# Changing a minibinder against a sulfurtransferase

The binder covers a largely helical surface on a sulfurtransferase from Gammaproteobacteria, where a row of glutamates lies beside exposed leucine and tyrosine side chains, bordered by loops.

Target sequence: MVLGIHDDDETKAFHDWTEAQAEALAQKMGLSLSDAHWQVIKFLRVQFENTGPSSRAHEVAEGLEERFAAEGGLKYLYRLFPGGPVTQGCQLAGVPVPPDSTNPSFGSVA

Starting binder, 69 residues: QQAAEEYTEEERAFFQRMARDMAAYMQAFMEAEAAEAQHHGGGPRRQRRQRFLRFFRRFLRILRRYRRQ

Folding the sequences together gives this model.
Amino acid sequence: MVLGIHDDDETKAFHDWTEAQAEALAQKMGLSLSDAHWQVIKFLRVQFENTGPSSRAHEVAEGLEERFAAEGGLKYLYRLFPGGPVTQGCQLAGVPVPPDSTNPSFGSVA
Amino acid sequence: QQAAEEYTEEERAFFQRMARDMAAYMQAFMEAEAAEAQHHGGGPRRQRRQRFLRFFRRFLRILRRYRRQ
């Protein structure tokens, strides 16, 4: 831990995470967590352990699509997480949401 | 294919989310490629690009079917 401030908060959140916290957050999102949701959440936690907090959104999304391709890939993932499998999945998994996972165009929609 | 014109509001919102995410993922990939300057040339970088393009084409295929339907 060289600079505790950029790793400690994310590492602490990851280690302090509980399934009860994920359930409570899912309820606020309007999601009922099935076994399928838990498979995605646990995959994202393993991925964070392997790659750390610097994963880019496309890398997370690619991993998800590849892991769950047999179940239907992107269609399956967006059915489970209508707000976006990267955004909602990472929030529920207690891992950092990649900063580039949201729409870059903000403020005005024509 | 006729079923696509009967999208619910939930399906339409999911569709819009996918389109926004696709744009964000392309931007993130382009920035990563530009920022690297140089990695090992050859295989790993080409494999990452191939992986992303395959993923991106799948995204696009899904969105085109939903738009047409």

All structures and outcomes here are computed predictions, and experiments might show otherwise. Each round makes changes to the best design so far, called the reference, and is compared with it.

## Round 1: E31R+F52I

Would E31R+F52I bind less well than the reference?

Prediction: Yes, less well. In the reference, binder Phe52 rests against target His58, while binder Glu31 only grazes target Arg56. The variant cannot be placed reliably. Losing the ring or bringing two arginines together could be responsible. The starting design stays.

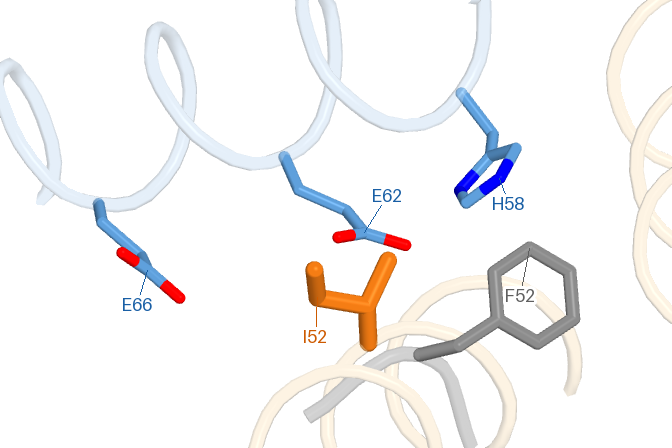
F52I laid onto the reference pose near target His58, Glu62 and Glu66, with the old side chain gray, the new one orange and target residues blue. Throughout, dashed lines are the polar contacts of just the one model drawn; the text counts only contacts that most of the models share.

## Round 2: Y25F+R51P

Is Y25F+R51P something I'd regret ordering?

Prediction: Probably; binding gets worse. Binder Tyr25 covers target Ala57, His58 and Ala61, and binder Arg51 forms salt bridges with target Glu62 and Glu66. The variant's position is uncertain. Proline removes the charge and may distort the second helix, though the missing tyrosine hydroxyl could also matter. Neither change is kept.

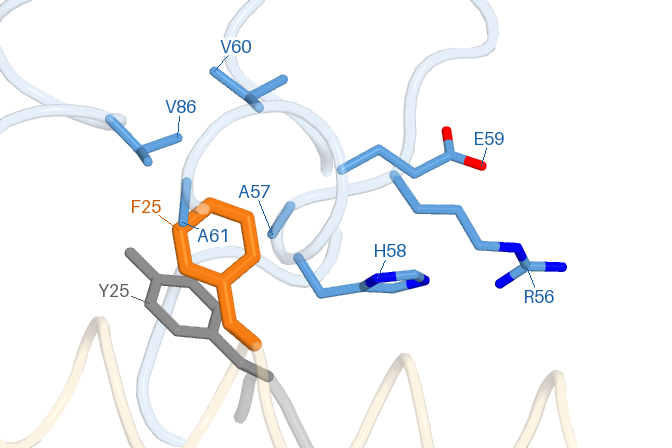
Y25F laid onto the reference pose, with target residues including Ala57, His58 and Ala61.

## Round 3: F55L+F59M

True or false: F55L+F59M makes a weaker binder?

Prediction: True, it becomes weaker. Binder Phe55 spans target Ala61, Glu62, Glu65 and Leu74, and binder Phe59 meets the same leucine. No dependable arrangement emerges for the variant, perhaps because smaller side chains cover this patch poorly. Both rings stay.

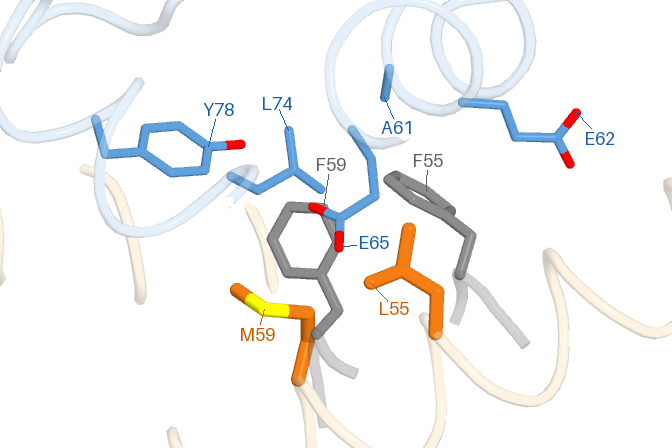
F55L+F59M with target Ala61, Glu62, Glu65, Leu74 and Tyr78.

## Round 4: E5R+F14W

After E5R+F14W, how well does the design bind?

Prediction: Probably far better than before. On the binder's first helix, Phe14 touches only target Tyr78, whereas Trp14 also reaches target Lys75, Arg79 and Pro82. Target Leu74 gains contact with binder Met18 and Met22 and loses it with binder Phe59. Binder position 5 makes no lasting contact either way, so the broader ring is a plausible explanation, though it is not tested alone. This variant becomes the reference.

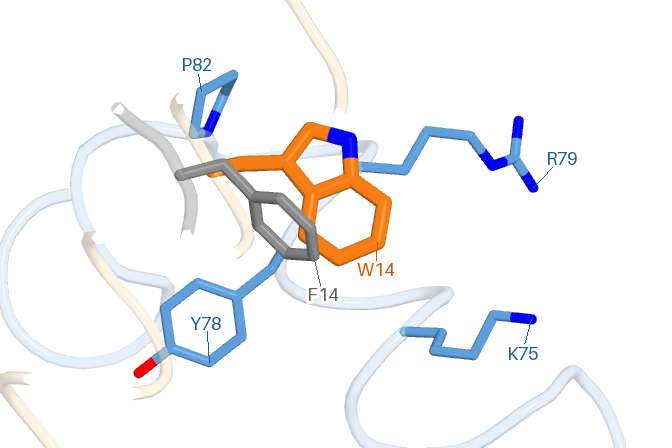
F14W with target Lys75, Tyr78, Arg79 and Pro82.

## Round 5: M18E+R51H

What happens to binding if I introduce M18E+R51H?

Prediction: Binding decreases sharply. Binder Met18 lies against target Leu74 and Tyr78, where burying a glutamate would probably be costly. At binder position 51, the shorter, mostly neutral histidine is unlikely to replace arginine's salt bridges. The variant has no trustworthy placement to confirm either idea, and it is dropped.

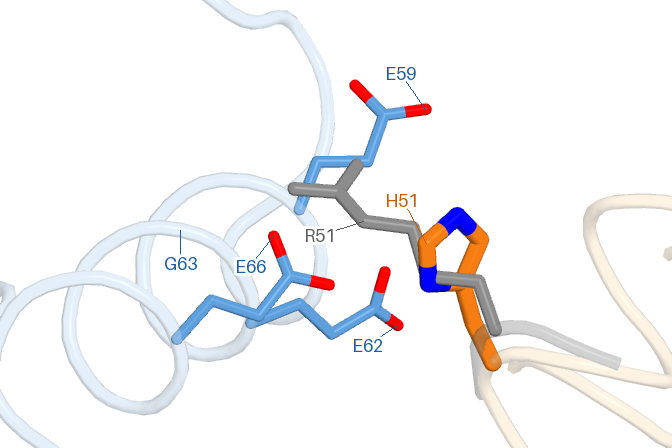
R51H laid onto the reference pose near target Glu59, Glu62, Gly63 and Glu66.

## Round 6: Y7A+A32M

Would you expect Y7A+A32M to help the binder engage?

Prediction: Yes, it should help. Binder Ala32 has no consistent partner in the current reference, but Met32 leans on target Arg56, plausibly because it is long enough to meet the arginine's hydrocarbon stem. Binder position 7 has no stable contact before or after, although an indirect contribution is possible. Both changes join the reference.

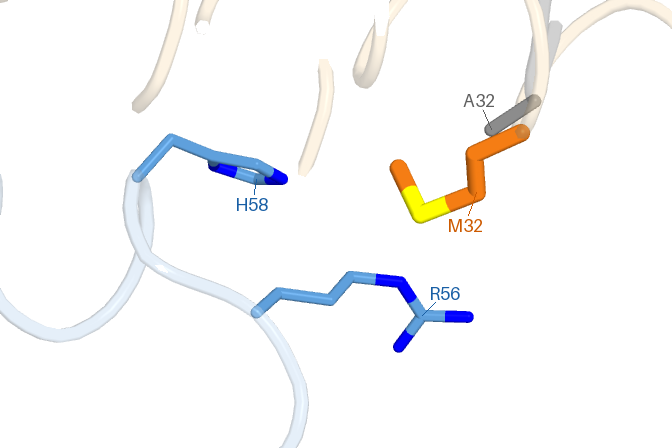
A32M with target Arg56 and His58.

## Round 7: R17Q+A28S

Would R17Q+A28S bind less well than the reference?

Prediction: Yes, less well. Binder Arg17 lies along target Tyr78, Gly83 and Gly84, hydrogen bonding to Thr87 and the Gly83 backbone. Gln17 keeps only the packing against Gly83. Binder Ala28 just brushes target Asp100, while Ser28 hydrogen bonds to both Asp100 and His58. These new bonds apparently do not make up for the losses, and the reference stands.

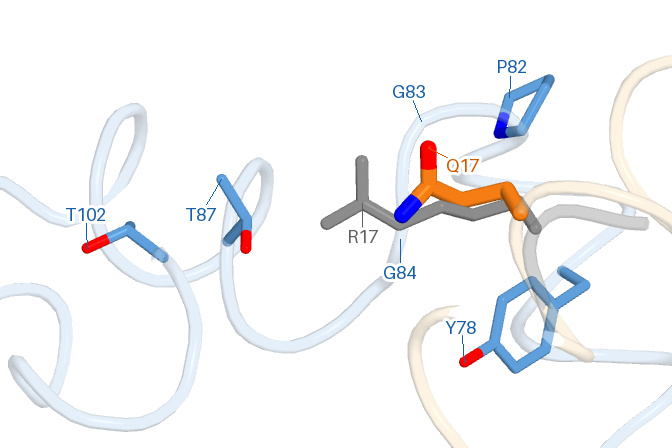
R17Q with target residues including Tyr78, Gly83, Gly84 and Thr87.

## Round 8: M18L+A28S

Would I regret ordering M18L+A28S?

Prediction: Probably; binding gets much worse. Binder Leu18 keeps target Tyr78 but loses target Leu74, as does binder Met22. Binder Ser28 hydrogen bonds to target Ala57, His58 and Asp100, while binder Arg17 loses its bond to target Gly83 and its contact with Gly84. The serine may shift the helix at the expense of contacts farther along. The pair is discarded.

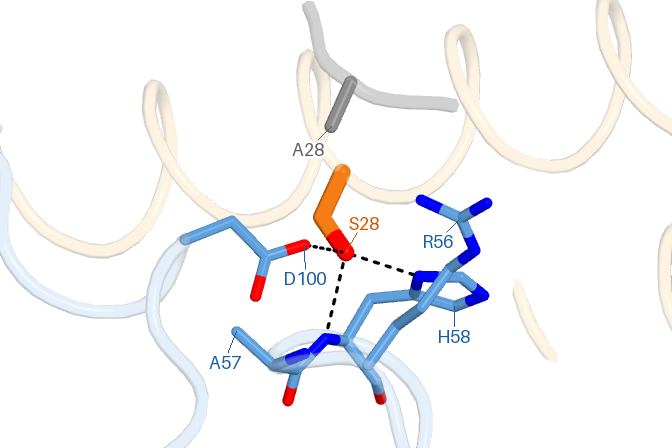
A28S with target Arg56, Ala57, His58 and Asp100.

## Round 9: A7F+R17Q

True or false: A7F+R17Q weakens binding?

Prediction: True, and by a lot. Binder Gln17 again touches only target Gly83, without arginine's hydrogen bonds, and binder Phe7 finds no steady partner. Glutamine's shorter reach probably matters, but the contacts do not explain why the drop exceeds that of round 7. The reference is unchanged.

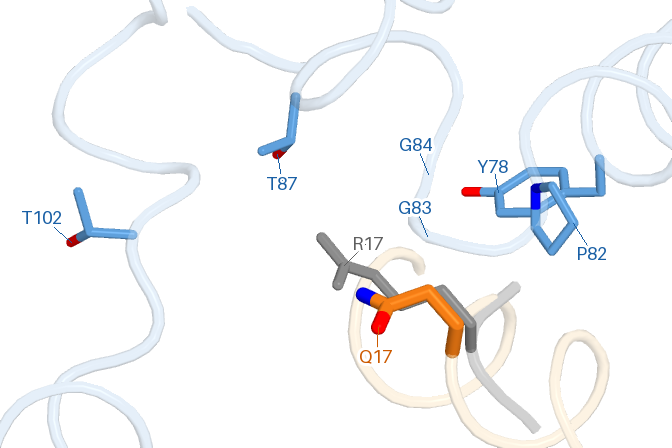
R17Q beside target residues including Tyr78, Pro82, Gly83 and Thr87.

## Round 10: F55I+F59L

How well does the design bind after F55I+F59L?

Prediction: Probably far less well than before. Binder Phe59 now only skims target Leu74, while binder Phe55 keeps its broad footprint. The variant's placement is unresolved. As in round 3, aliphatic side chains seem poor substitutes for this pair of rings, which is retained.

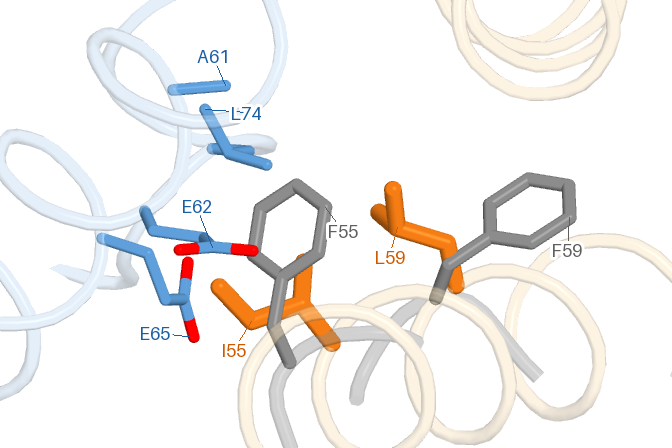
F55I+F59L with target Ala61, Glu62, Glu65 and Leu74.

## Round 11: M18L+R58S

If I introduce M18L+R58S, what happens to binding?

Prediction: Binding stays about level. Here binder Leu18 holds both target Leu74 and Tyr78, as methionine does, although binder Met22 slips off Leu74. Binder Ser58 replaces arginine's salt bridge to target Glu65 with a hydrogen bond. Both appear to be adequate substitutes, but neither is adopted.

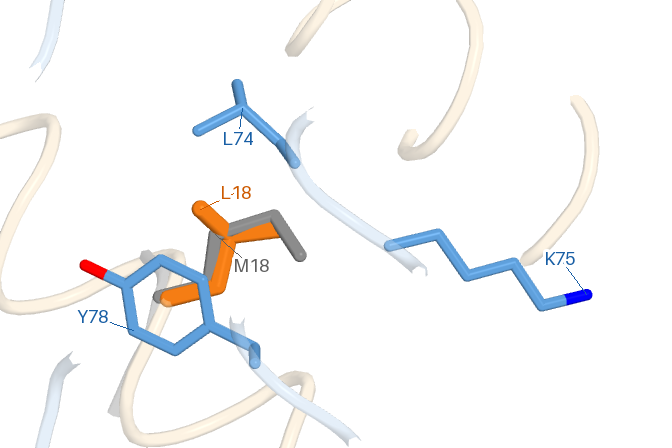
M18L with target Leu74, Lys75 and Tyr78.

## Round 12: W14Q+R51Y

Would you expect W14Q+R51Y to help engagement?

Prediction: No, it should hinder it severely. The binder gives up both the large ring against target Lys75, Tyr78, Arg79 and Pro82 and the charge facing target Glu62 and Glu66. Either loss could explain the result, and the variant cannot be positioned with confidence. It is set aside.

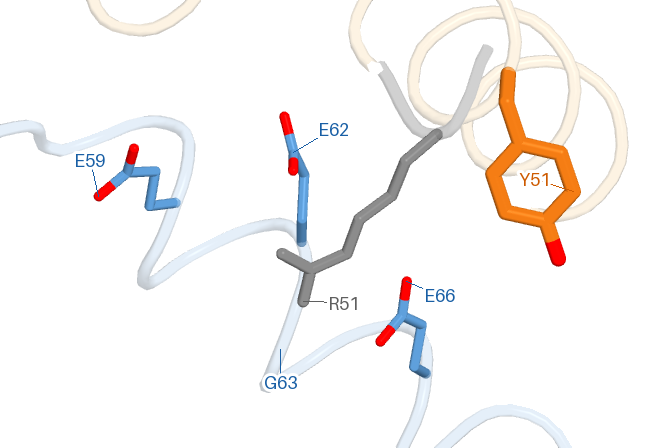
R51Y laid onto the reference pose near target Glu59, Glu62, Gly63 and Glu66.

## Round 13: E11D+M18L

Would E11D+M18L bind less well than the reference?

Prediction: No, about as well. Binder Asp11 forms a salt bridge with target Arg79 that Glu11 lacks. Binder Leu18 again meets target Leu74 and Tyr78, while binder Met22 loses Leu74. The new bridge may add little because water competes for surface charges. The reference stays.

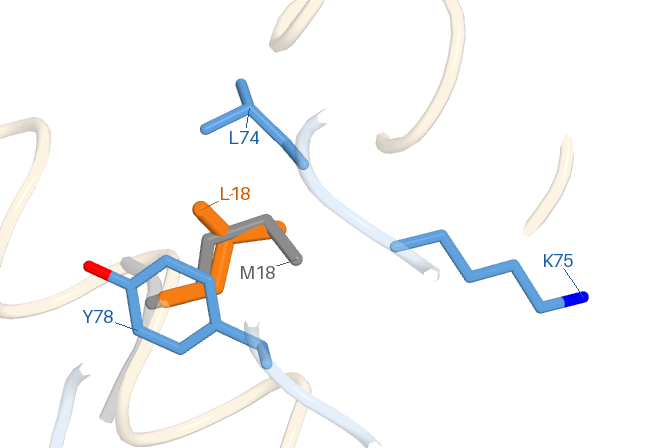
M18L beside target Leu74, Lys75 and Tyr78.

## Round 14: E31R+R58S

Is E31R+R58S an order I'd regret?

Prediction: Not really; binding is essentially unchanged. Binder position 31 makes no persistent contact with either charge, and binder Ser58 again trades the salt bridge to target Glu65 for a hydrogen bond. This points toward F52I as the trouble in round 1, although the reference differs there. Neither change is carried forward.

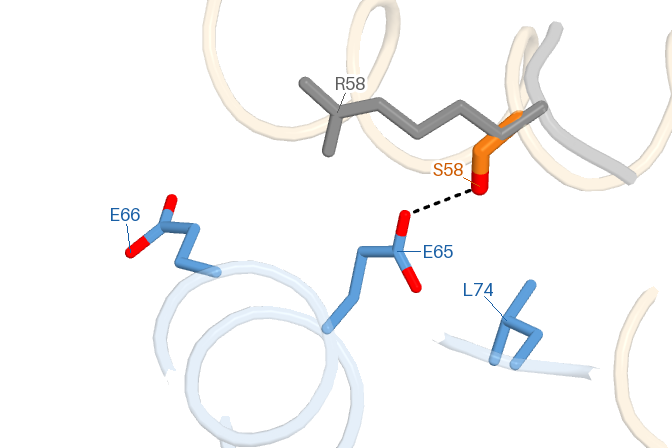
R58S with target Glu65, Glu66 and Leu74.

## Round 15: M32L+F52W

True or false: M32L+F52W makes a weaker binder?

Prediction: True, much weaker. Binder Leu32 loses methionine's contact with target Arg56 and only grazes target His58. Binder Trp52 keeps His58 but loses target Glu62. Binder Arg17 also loses its bond to target Gly83 and its contact with Gly84, suggesting that the altered shapes disturb how the whole binder sits. The reference holds.

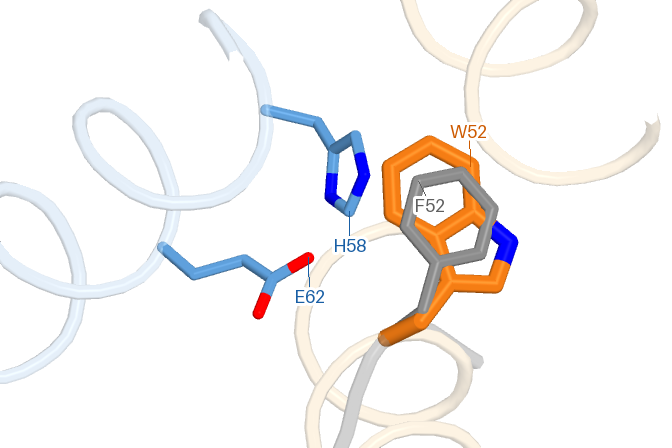
F52W with target His58 and Glu62.

## Round 16: R17Y+F52N

After R17Y+F52N, how well does the design bind?

Prediction: Probably much less well. Tyrosine is unlikely to reproduce binder Arg17's bonds to target Gly83 and Thr87, and asparagine offers less surface than binder Phe52 to target His58 and Glu62. With no reliable structure for the variant, both explanations are tentative. The changes are dropped.

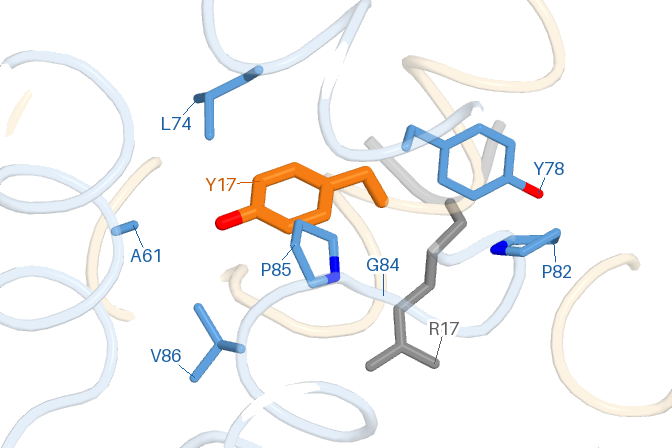
R17Y with target residues including Leu74, Tyr78, Pro82 and Gly84.

## Round 17: M18L+F52K

What happens to binding with M18L+F52K?

Prediction: Binding falls steeply. The variant's contacts cannot be established. Since binder Leu18 is tolerated in rounds 11 and 13, the likelier cause is the loss of binder Phe52's ring against target His58 and Glu62, even though lysine's charge might seem to suit the glutamate. The reference remains.

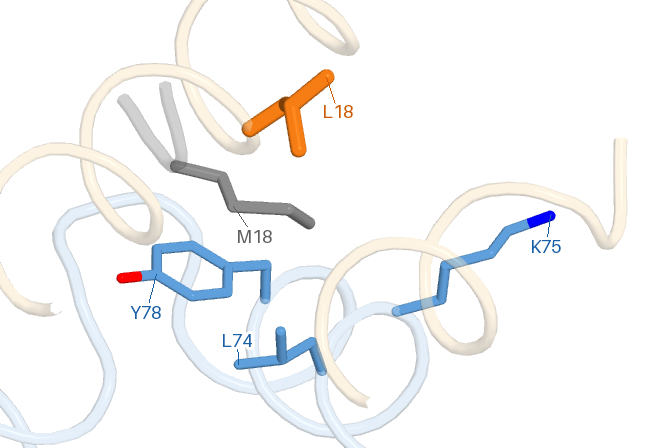
M18L laid onto the reference pose near target Leu74, Lys75 and Tyr78.

## Which design comes out best?

The design from round 6, carrying E5R+Y7A+F14W+A32M, is predicted to bind far better than the start, and its interface is modelled with confidence.

Final sequence: QQAAREATEEERAWFQRMARDMAAYMQAFMEMEAAEAQHHGGGPRRQRRQRFLRFFRRFLRILRRYRRQ

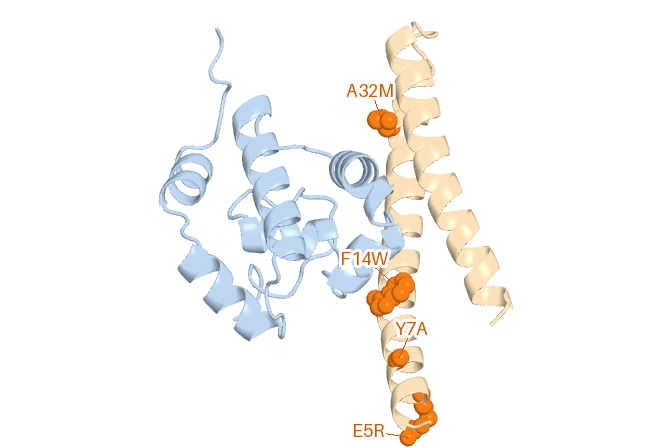
The final complex, with the target pale blue, the binder pale orange and the side chains of E5R+Y7A+F14W+A32M as orange spheres.

## What does this target want from a binder?

Because changes come in pairs, individual preferences are inferred. On the binder's first helix, the predictions favor a broad tryptophan at 14 against target Tyr78 and its neighbors, arginine at 17 reaching target Gly83 and Thr87, methionine or leucine at 18 over target Leu74, and methionine at 32 against target Arg56. Binder Tyr25 covers target Ala57, His58 and Ala61. Binder Asp21, Met22 and Ile62 also line the interface but are never varied.

On the second helix, they favor Arg51 opposite target Glu62 and Glu66, with phenylalanines at 52 and 55 lying against the target's acidic helix. Binder positions 11, 31 and 58 appear more forgiving.

The predictions argue against putting a charge at binder position 18, replacing Arg17 or Arg51, or exchanging the interface phenylalanines, even for a larger ring at 52. They also disfavor both variants carrying Ser28: extra hydrogen bonds seem to be of little use when established contacts are lost elsewhere.